# A nanobody against a ferritin-like protein from Pseudomonadota

The nanobody covered a largely helical face of its target, a ferritin-like domain-containing protein from Pseudomonadota. Glutamates and an aspartate made much of this surface acidic, while a serine, several aliphatic side chains and a tryptophan offered uncharged ground nearby.

Target sequence: MPESMLRRVLRYRSHYFLAKGIHANTVAAEFLEHSNEELLHVDWLAARIVQLGGEPDFSPQGVIERGQSVFGTAQNLYEMIKENLIEERVAIDHYKELLLFIGDDDPTSSALIQNILQTEEEHADELASLLWGLPEQHN

Starting nanobody sequence: QVQLQESGGGLVQPGGSLRLSCAASGFTFSSYSMRWYRQAPGEEREFVAFISRRGVRTNYADSVKGRFTISRDNGKNTLYLQMNSLKPEDTAVYFCVAGRYDEPESWGQGTQVTVSS

Predicted structure:
């Protein structure tokens, strides 16, 4: 999971600079904050893996294999937000599955994953709200 | 059923202040992110401010940053917008909006804010 989290860090960071380039400062700030929080979660998981006697996987090949969007079509603000929302929904589903897998066996890891999941749901809320403000510019 | 009721709008002179409230009912308020939108006559709705479920994160439109403050009291199921240094271009109907990534957004009826000499 750390490599998929690092992909989200890089995607948000890339979209931050693209949004800055088109003067969409409010959305750019969101992307930057989301990128920083994803990086924090990487550190939390890596630290937990080490505590459990494992080695976190930061392989560059797995991380940067898709350093851009899977479709590479984020040429406008709406598409950038939409791509990130799709990734957040995928991440939310994966964290929910991981919680089920852990079950009652490791309450410390469960608590960590629940905290991450809570933040990912907030990210998804924010992205969904931004889409509402952009695609139609409601009257 | 999400129910949202805005209040606190009115007429105010430029440079003045208003505090909007939005009373929420029919749902678990603390499980929803909240936004303020505004719409001037003949114009499209404009994002004003966002606050996360627990109030830790906020975001503002550039046009209001530094003048408006969004806040929430989850114990009272109420969203607030403190509006300072009001300008004529802030004149609009202000809407309270509740949202979650996995549900359609719910909108209040709006409250009118008029900034005029």
């Amino acid at each position: 999971m750390p490599e998929s989290m690092l992909r989200r860090v890089l995607r948000y960071r890339s979209h931050y600079f693209l949004a800055k380039g088109i003067h969409a400062n409010t959305v750019a700030a969101e992307f930057l904050e989301h990128s920083n929080e994803e990086l924090l979660h990487v550190d939390w998981l890596a630290a937990r893996i080490v505590q459990l006697g494992g080695e976190p996987d930061f392989s560059p090949q797995g991380v940067i294999e898709r350093g851009q969007s899977v479709f590479g079509t984020a040429q406008n603000l709406y598409e950038m937000i939409k791509e990130n929302l799709i990734e957040e929904r995928v991440a939310i589903d994966h964290y929910k599955e991981l919680l089920l897998f852990i079950g009652d066996d490791d309450p410390t890891s469960s608590a960590l994953i629940q905290n991450i999941l809570q933040t990912e749901e907030e990210h998804a809320d924010e992205l969904a709200s931004l889409l509402w403000g952009l695609p139609e510019q409601h009257n | 059923q999400v129910q949202l009721q805005e209040s606190g709008g009115g007429l105010v002179q430029p440079g003045g202040s208003l505090r909007l409230s939005c009373a929420a009912s029919g749902f678990t308020f603390s499980s929803y992110s909240m936004r303020w939108y505004r719409q001037a006559p003949g114009e499209e709705r404009e994002f004003v401010a966002f606050i996360s479920r627990r109030g830790v994160r906020t975001n503002y439109a550039d046009s209001v940053k530094g003048r408006f403050t969004i806040s929430r009291d989850n114990g009272k199921n109420t969203l607030y917008l403190q509006m300072n240094s009001l300008k004529p271009e802030d004149t609009a109907v202000y809407f309270c909006v509740a949202g979650r990534y996995d549900e359609p957004e719910s909108w209040g009826q709006g409250t009118q804010v008029t900034v005029s000499s």

All structures and binding effects described here were computed, and none was measured. Residues are numbered sequentially along each chain, without an antibody numbering scheme. Each mutant was built from and compared with the parent sequence, meaning the best design up to that point.

## R35G

The binder's Arg35, in CDR1, lay against target Ser129 and formed a hydrogen bond with it. Replacing it with glycine reduced predicted binding, and the mutation was dropped.

The mutant could not be placed reliably on the target. Glycine has no side chain to offer Ser129 and makes the backbone more flexible, either of which may have contributed.

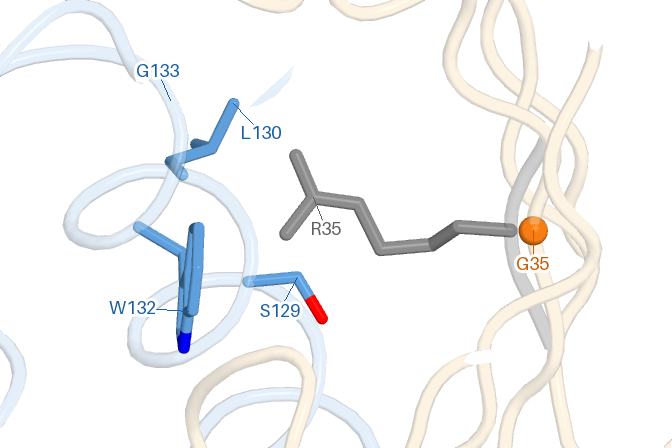
R35G overlaid on the parent's pose near target Ser129 and Trp132, with the old side chain in gray, the new residue in orange and target residues in blue. Only one of the repeated predictions is pictured each time, with dashes for its possible hydrogen bonds; the discussion ignores those that don't recur across predictions.

## R57Y/G99D

In CDR2, Arg57 formed salt bridges with target Glu30, Glu33, Glu37 and Glu126, whereas Gly99 in CDR3 had no consistent contact. With tyrosine and aspartate in their places, predicted binding was greatly reduced, so the parent sequence stayed.

No dependable binding mode emerged. The pair removed a positive charge from a cluster of carboxylates and added a negative one to a binder facing an acidic surface. Both changes were plausibly harmful, but their effects could not be separated.

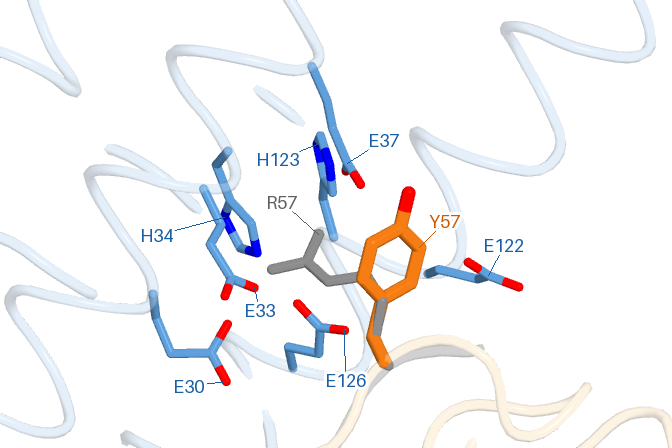
R57Y overlaid on the parent's pose, among target Glu30, Glu33, Glu37 and Glu126.

## R35K/Y101M

This mutant put lysine in place of Arg35, the partner of target Ser129, and methionine in place of CDR3 Tyr101. The tyrosine had rested on target Arg89, Ile92, Glu121, Ala124 and Asp125, with backbone hydrogen bonds to Arg89 and Asp125. A large reduction in predicted binding followed, and neither mutation was kept.

The mutant's position on the target was uncertain. A flexible methionine may have been a poor substitute for a broad aromatic ring, although lysine could also have been responsible.

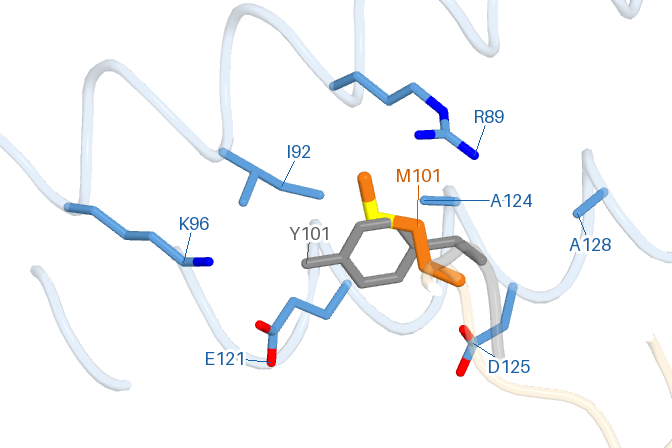
Y101M superimposed on the parent's pose, beside target Arg89, Ile92, Glu121, Ala124 and Asp125.

## S33R/R54V

Ser33 in CDR1 sat against target Asp125, and Arg54 in CDR2 only grazed target Gln118 and Glu122. Changing them to arginine and valine sharply reduced predicted binding, and the pair was discarded.

There was no trustworthy pose from which to read contacts. Arginine may have been too bulky for the serine's site, or the charge of Arg54 may have mattered near Glu122 despite its marginal contact.

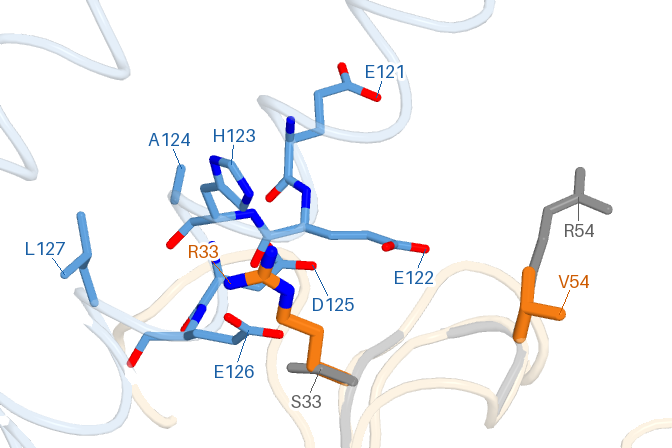
S33R/R54V overlaid on the parent's pose, along the target stretch that includes Glu121, Glu122, Asp125 and Glu126.

## D102E

The CDR3 residue Asp102 made only glancing contact with target Arg89. Lengthening it to glutamate left predicted binding essentially unchanged, and aspartate was retained.

The new carboxylate lay close to target Glu121 and Asp125, which share its charge. Any repulsion was apparently small or offset, and the extra reach brought no evident benefit.

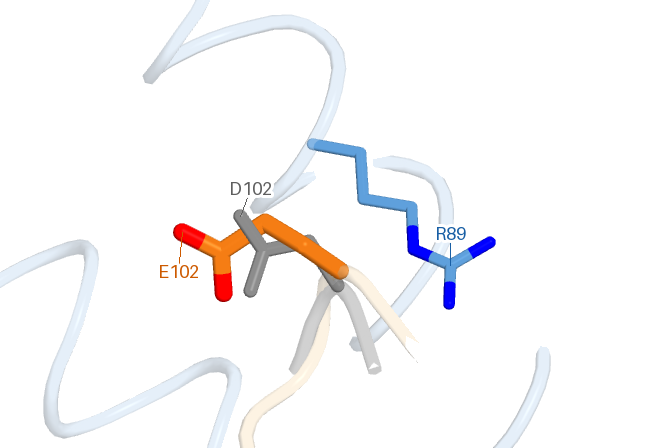
D102E shown with target Arg89.

## R35N

Arg35, still packed against and hydrogen-bonded to target Ser129, was next changed to asparagine. Predicted binding was greatly improved, and this mutant became the parent sequence.

Asn35 kept the hydrogen bond to Ser129 and packed against target Trp132. Elsewhere, binder Phe50 gained contact with Asp125, Asp62 added a backbone hydrogen bond to Thr26, and Arg57 traded its salt bridge to Glu30 for one to Glu122. These scattered changes suggested that a compact polar residue let the whole binder settle more comfortably, while preserving a contact that glycine could not make.

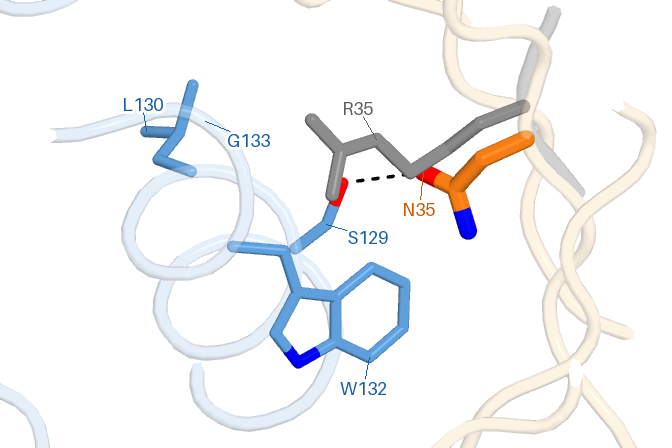
R35N beside target Ser129, Leu130, Trp132 and Gly133.

## R57A

In the new parent sequence, Arg57 paired with target Glu33, Glu37 and Glu122. Cutting it back to alanine caused a large reduction in predicted binding, so arginine stayed.

The mutant had no well-defined pose. Because this mutation came alone, it showed that the predicted interface depended heavily on position 57, most likely for a positive charge held out among the glutamates.

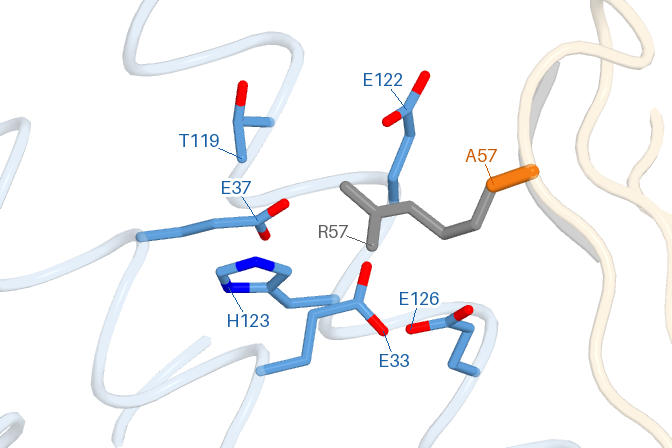
R57A laid over the parent's pose, facing target Glu33, Glu37, Glu122 and Glu126.

## N59R

Asn59 in CDR2 touched target Glu30 and formed a hydrogen bond with it. With arginine there, predicted binding was about the same, and the mutation was not adopted.

Arg59 still packed on Glu30 and made salt bridges to Glu30 and Glu33. In the binder framework, Phe47 gained contact with target Thr26 while Asp62 lost a hydrogen bond to it. The added charge may have had little to offer because Arg57 already served this acidic patch.

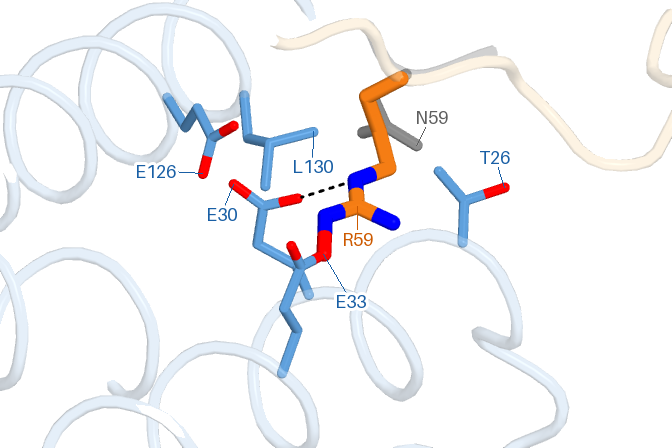
N59R near target Thr26, Glu30, Glu33 and Glu126.

## N59H

Histidine was then tried in place of Asn59 and its hydrogen bond to target Glu30. Again predicted binding was effectively unchanged, and the parent sequence stood.

His59 lay against Glu30 and Glu126 and formed hydrogen bonds with Glu33 and Glu126. Such bonds must displace water from the carboxylates, which may explain why broader contact yielded no net gain.

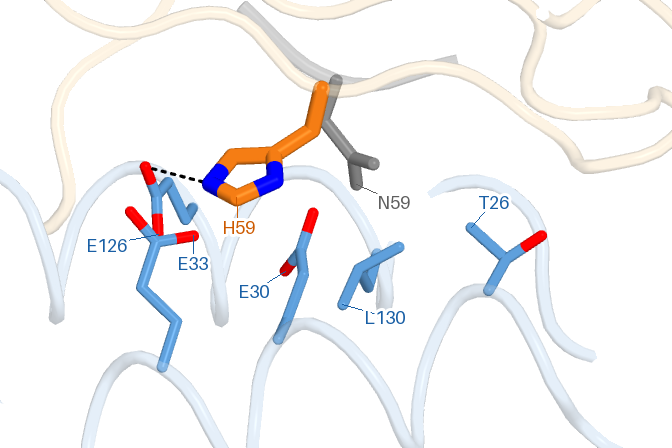
N59H with target Glu30, Glu33 and Glu126.

## R57Y/Y101R

Here Arg57, salt-bridged to target Glu33, Glu37 and Glu122, became tyrosine, and Tyr101 became arginine. Tyr101 had covered target Ile92, Glu121, Ala124 and Asp125, with a hydrogen bond to Glu121 and backbone bonds to Arg89 and Asp125. Predicted binding was strongly reduced, and both mutations were abandoned.

No convincing complex was obtained. The swap preserved the binder's net charge, suggesting that the placement of charge and ring mattered. Losing Arg57 might have been enough, so the cost of changing Tyr101 remained unknown.

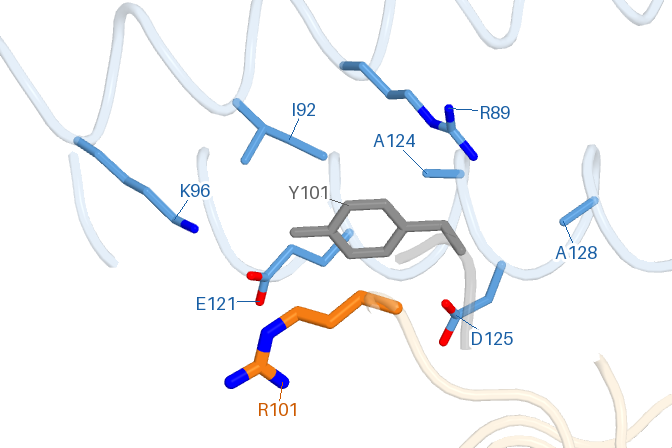
Y101R superimposed on the parent's pose, near target Arg89, Ile92, Lys96, Glu121 and Asp125.

## S33H

Ser33, the small CDR1 residue against target Asp125, was replaced with histidine. This reduced predicted binding, and serine was kept.

His33 still touched Asp125, and binder Arg57 gained packing against Glu122. However, Asn35 lost contact with Trp132, and Asp62 lost its backbone hydrogen bond to Thr26. The larger ring may have nudged the binder out of the fit it had gained with R35N.

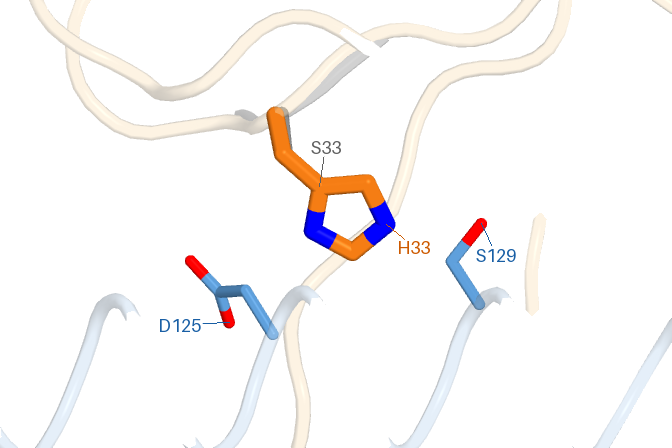
S33H next to target Asp125 and Ser129.

## N59T

Asn59, which touched and hydrogen-bonded to target Glu30, was changed to threonine. The result was improved predicted binding, and N59T joined R35N in the parent sequence.

Thr59 kept the packing on Glu30 but directed its hydrogen bond to target Glu126. Histidine had also reached Glu126 without benefit, so that bond alone was an unlikely explanation. Threonine's compact, beta-branched shape, which suits a beta strand, may have been the advantage.

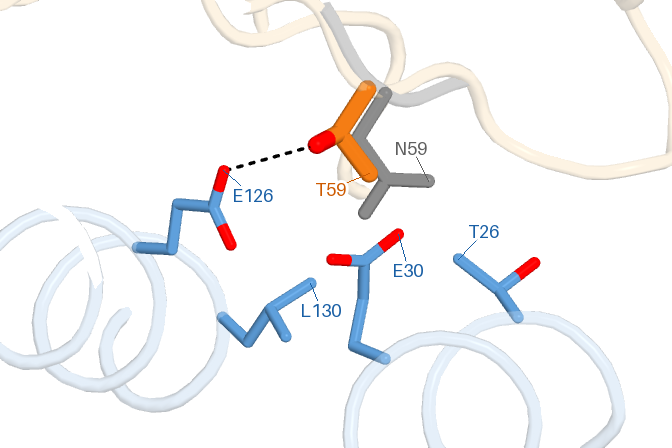
N59T near target Glu30, Glu126 and Leu130.

## R57K

Lysine was substituted for Arg57, the partner of target Glu33, Glu37 and Glu122. Predicted binding showed no clear change, and arginine remained in the parent sequence.

Lys57 formed salt bridges with Glu30, Glu33 and Glu126 instead. Set beside the alanine result, this suggested that the site needed a long, positively charged side chain but was flexible about which glutamates it engaged.

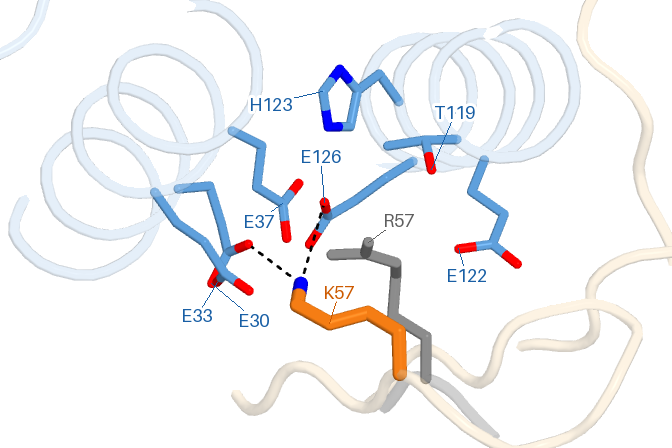
R57K among target Glu30, Glu33, Glu37, Glu122 and Glu126.

## N35T/T59I

Asn35 had a hydrogen bond to target Ser129 and touched Trp132, while Thr59 rested on Glu30 and bonded to Glu126. Changing them to threonine and isoleucine improved predicted binding, and both mutations were carried forward.

Thr35 packed on Ser129, and Ile59 on Glu30 and Glu126, neither keeping its predecessor's hydrogen bond. Binder Phe47 gained packing on Ser129, as did Arg57 on Glu122. Hydrogen bonds from binder Tyr37 to the Gly133 backbone and from Glu105 to Trp132 were lost. Closer packing may have outweighed the missing polar contacts, since even glutamate has a nonpolar stem for isoleucine to lie against. Neither mutation was tested alone, so the credit belonged to the pair.

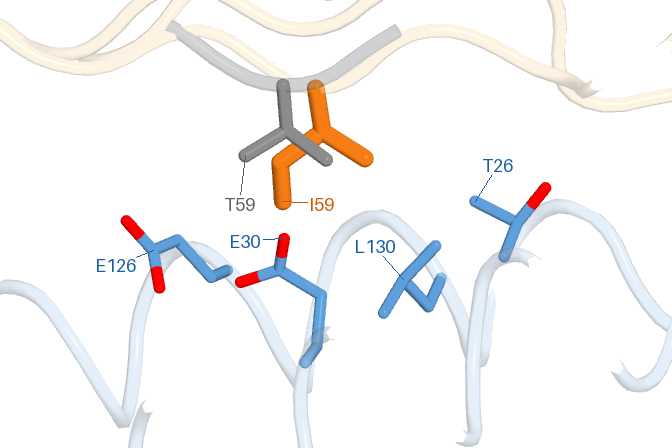
T59I with target Thr26, Glu30, Glu126 and Leu130.

## S33R

Ser33, still against target Asp125, was changed to arginine, this time on its own. Predicted binding was reduced, and the parent sequence was retained.

Arg33 packed on Asp125, formed a salt bridge with it, and hydrogen-bonded to its backbone and to Ser129. The binder also gained hydrogen bonds from Thr35 to Ser129 and from the Tyr60 backbone to Thr26, plus a salt bridge from Arg53 to Glu121. Tyr101, however, lost its packing on Asp125. These mostly favorable-looking contacts did not explain the outcome well, though crowding around Asp125 would fit both this mutant and S33H.

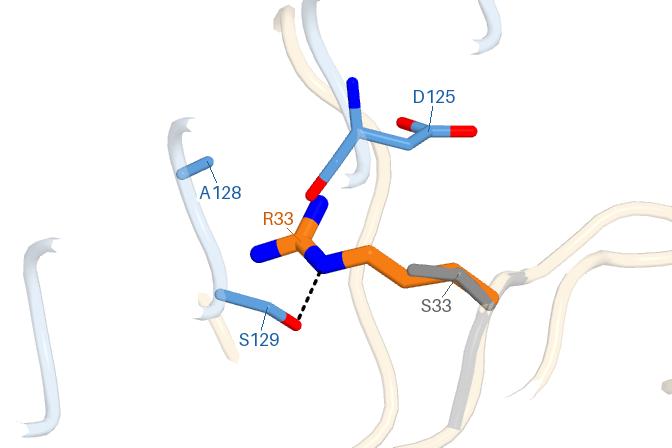
S33R beside target Asp125, Ala128 and Ser129.

## The best design

The best design was the N35T/T59I mutant, which differed from the start by R35T/N59I. Its predicted binding was greatly improved over the starting nanobody, and its interface was modelled with confidence.

Final nanobody sequence: QVQLQESGGGLVQPGGSLRLSCAASGFTFSSYSMTWYRQAPGEEREFVAFISRRGVRTIYADSVKGRFTISRDNGKNTLYLQMNSLKPEDTAVYFCVAGRYDEPESWGQGTQVTVSS

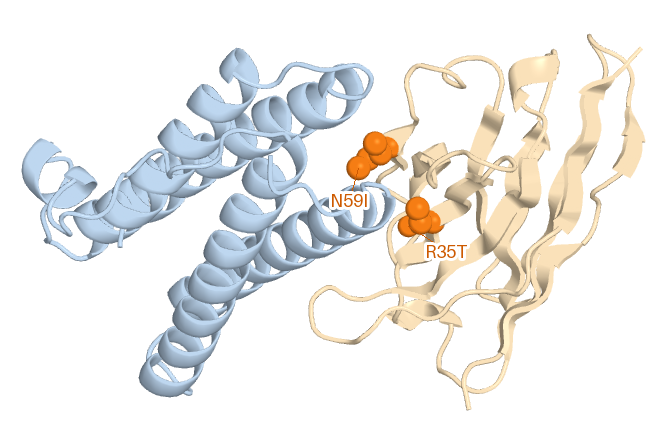
The whole final complex, with the target in pale blue, the binder in pale orange and the side chains that differ from the start as orange spheres.

## What this target wants from a binder

The predictions favored a long, positive side chain at binder position 57, either arginine or lysine, reaching into the target's glutamate cluster around Glu33. They favored small residues facing Asp125 and Ser129: serine at 33, and asparagine or threonine at 35. At 59, beside Glu30 and Glu126, beta-branched residues did best, threonine on its own and isoleucine together with Thr35.

The rest of the modelled interface rested on binder Tyr101 over target Ile92, Glu121, Ala124 and Asp125, Arg53 paired with Asp125, and Tyr37, Phe47 and Phe50 along the stretch from Asp125 to Gly133. These were sensible residues to preserve, although none was mutated alone.

The predictions argued against removing the charge at 57, placing bulky residues at 33, or using glycine or the original arginine at 35. Acidic as this surface was, an arginine added at 33 or 59 made new salt bridges without improving predicted binding, so extra charge appeared to be no substitute for fit.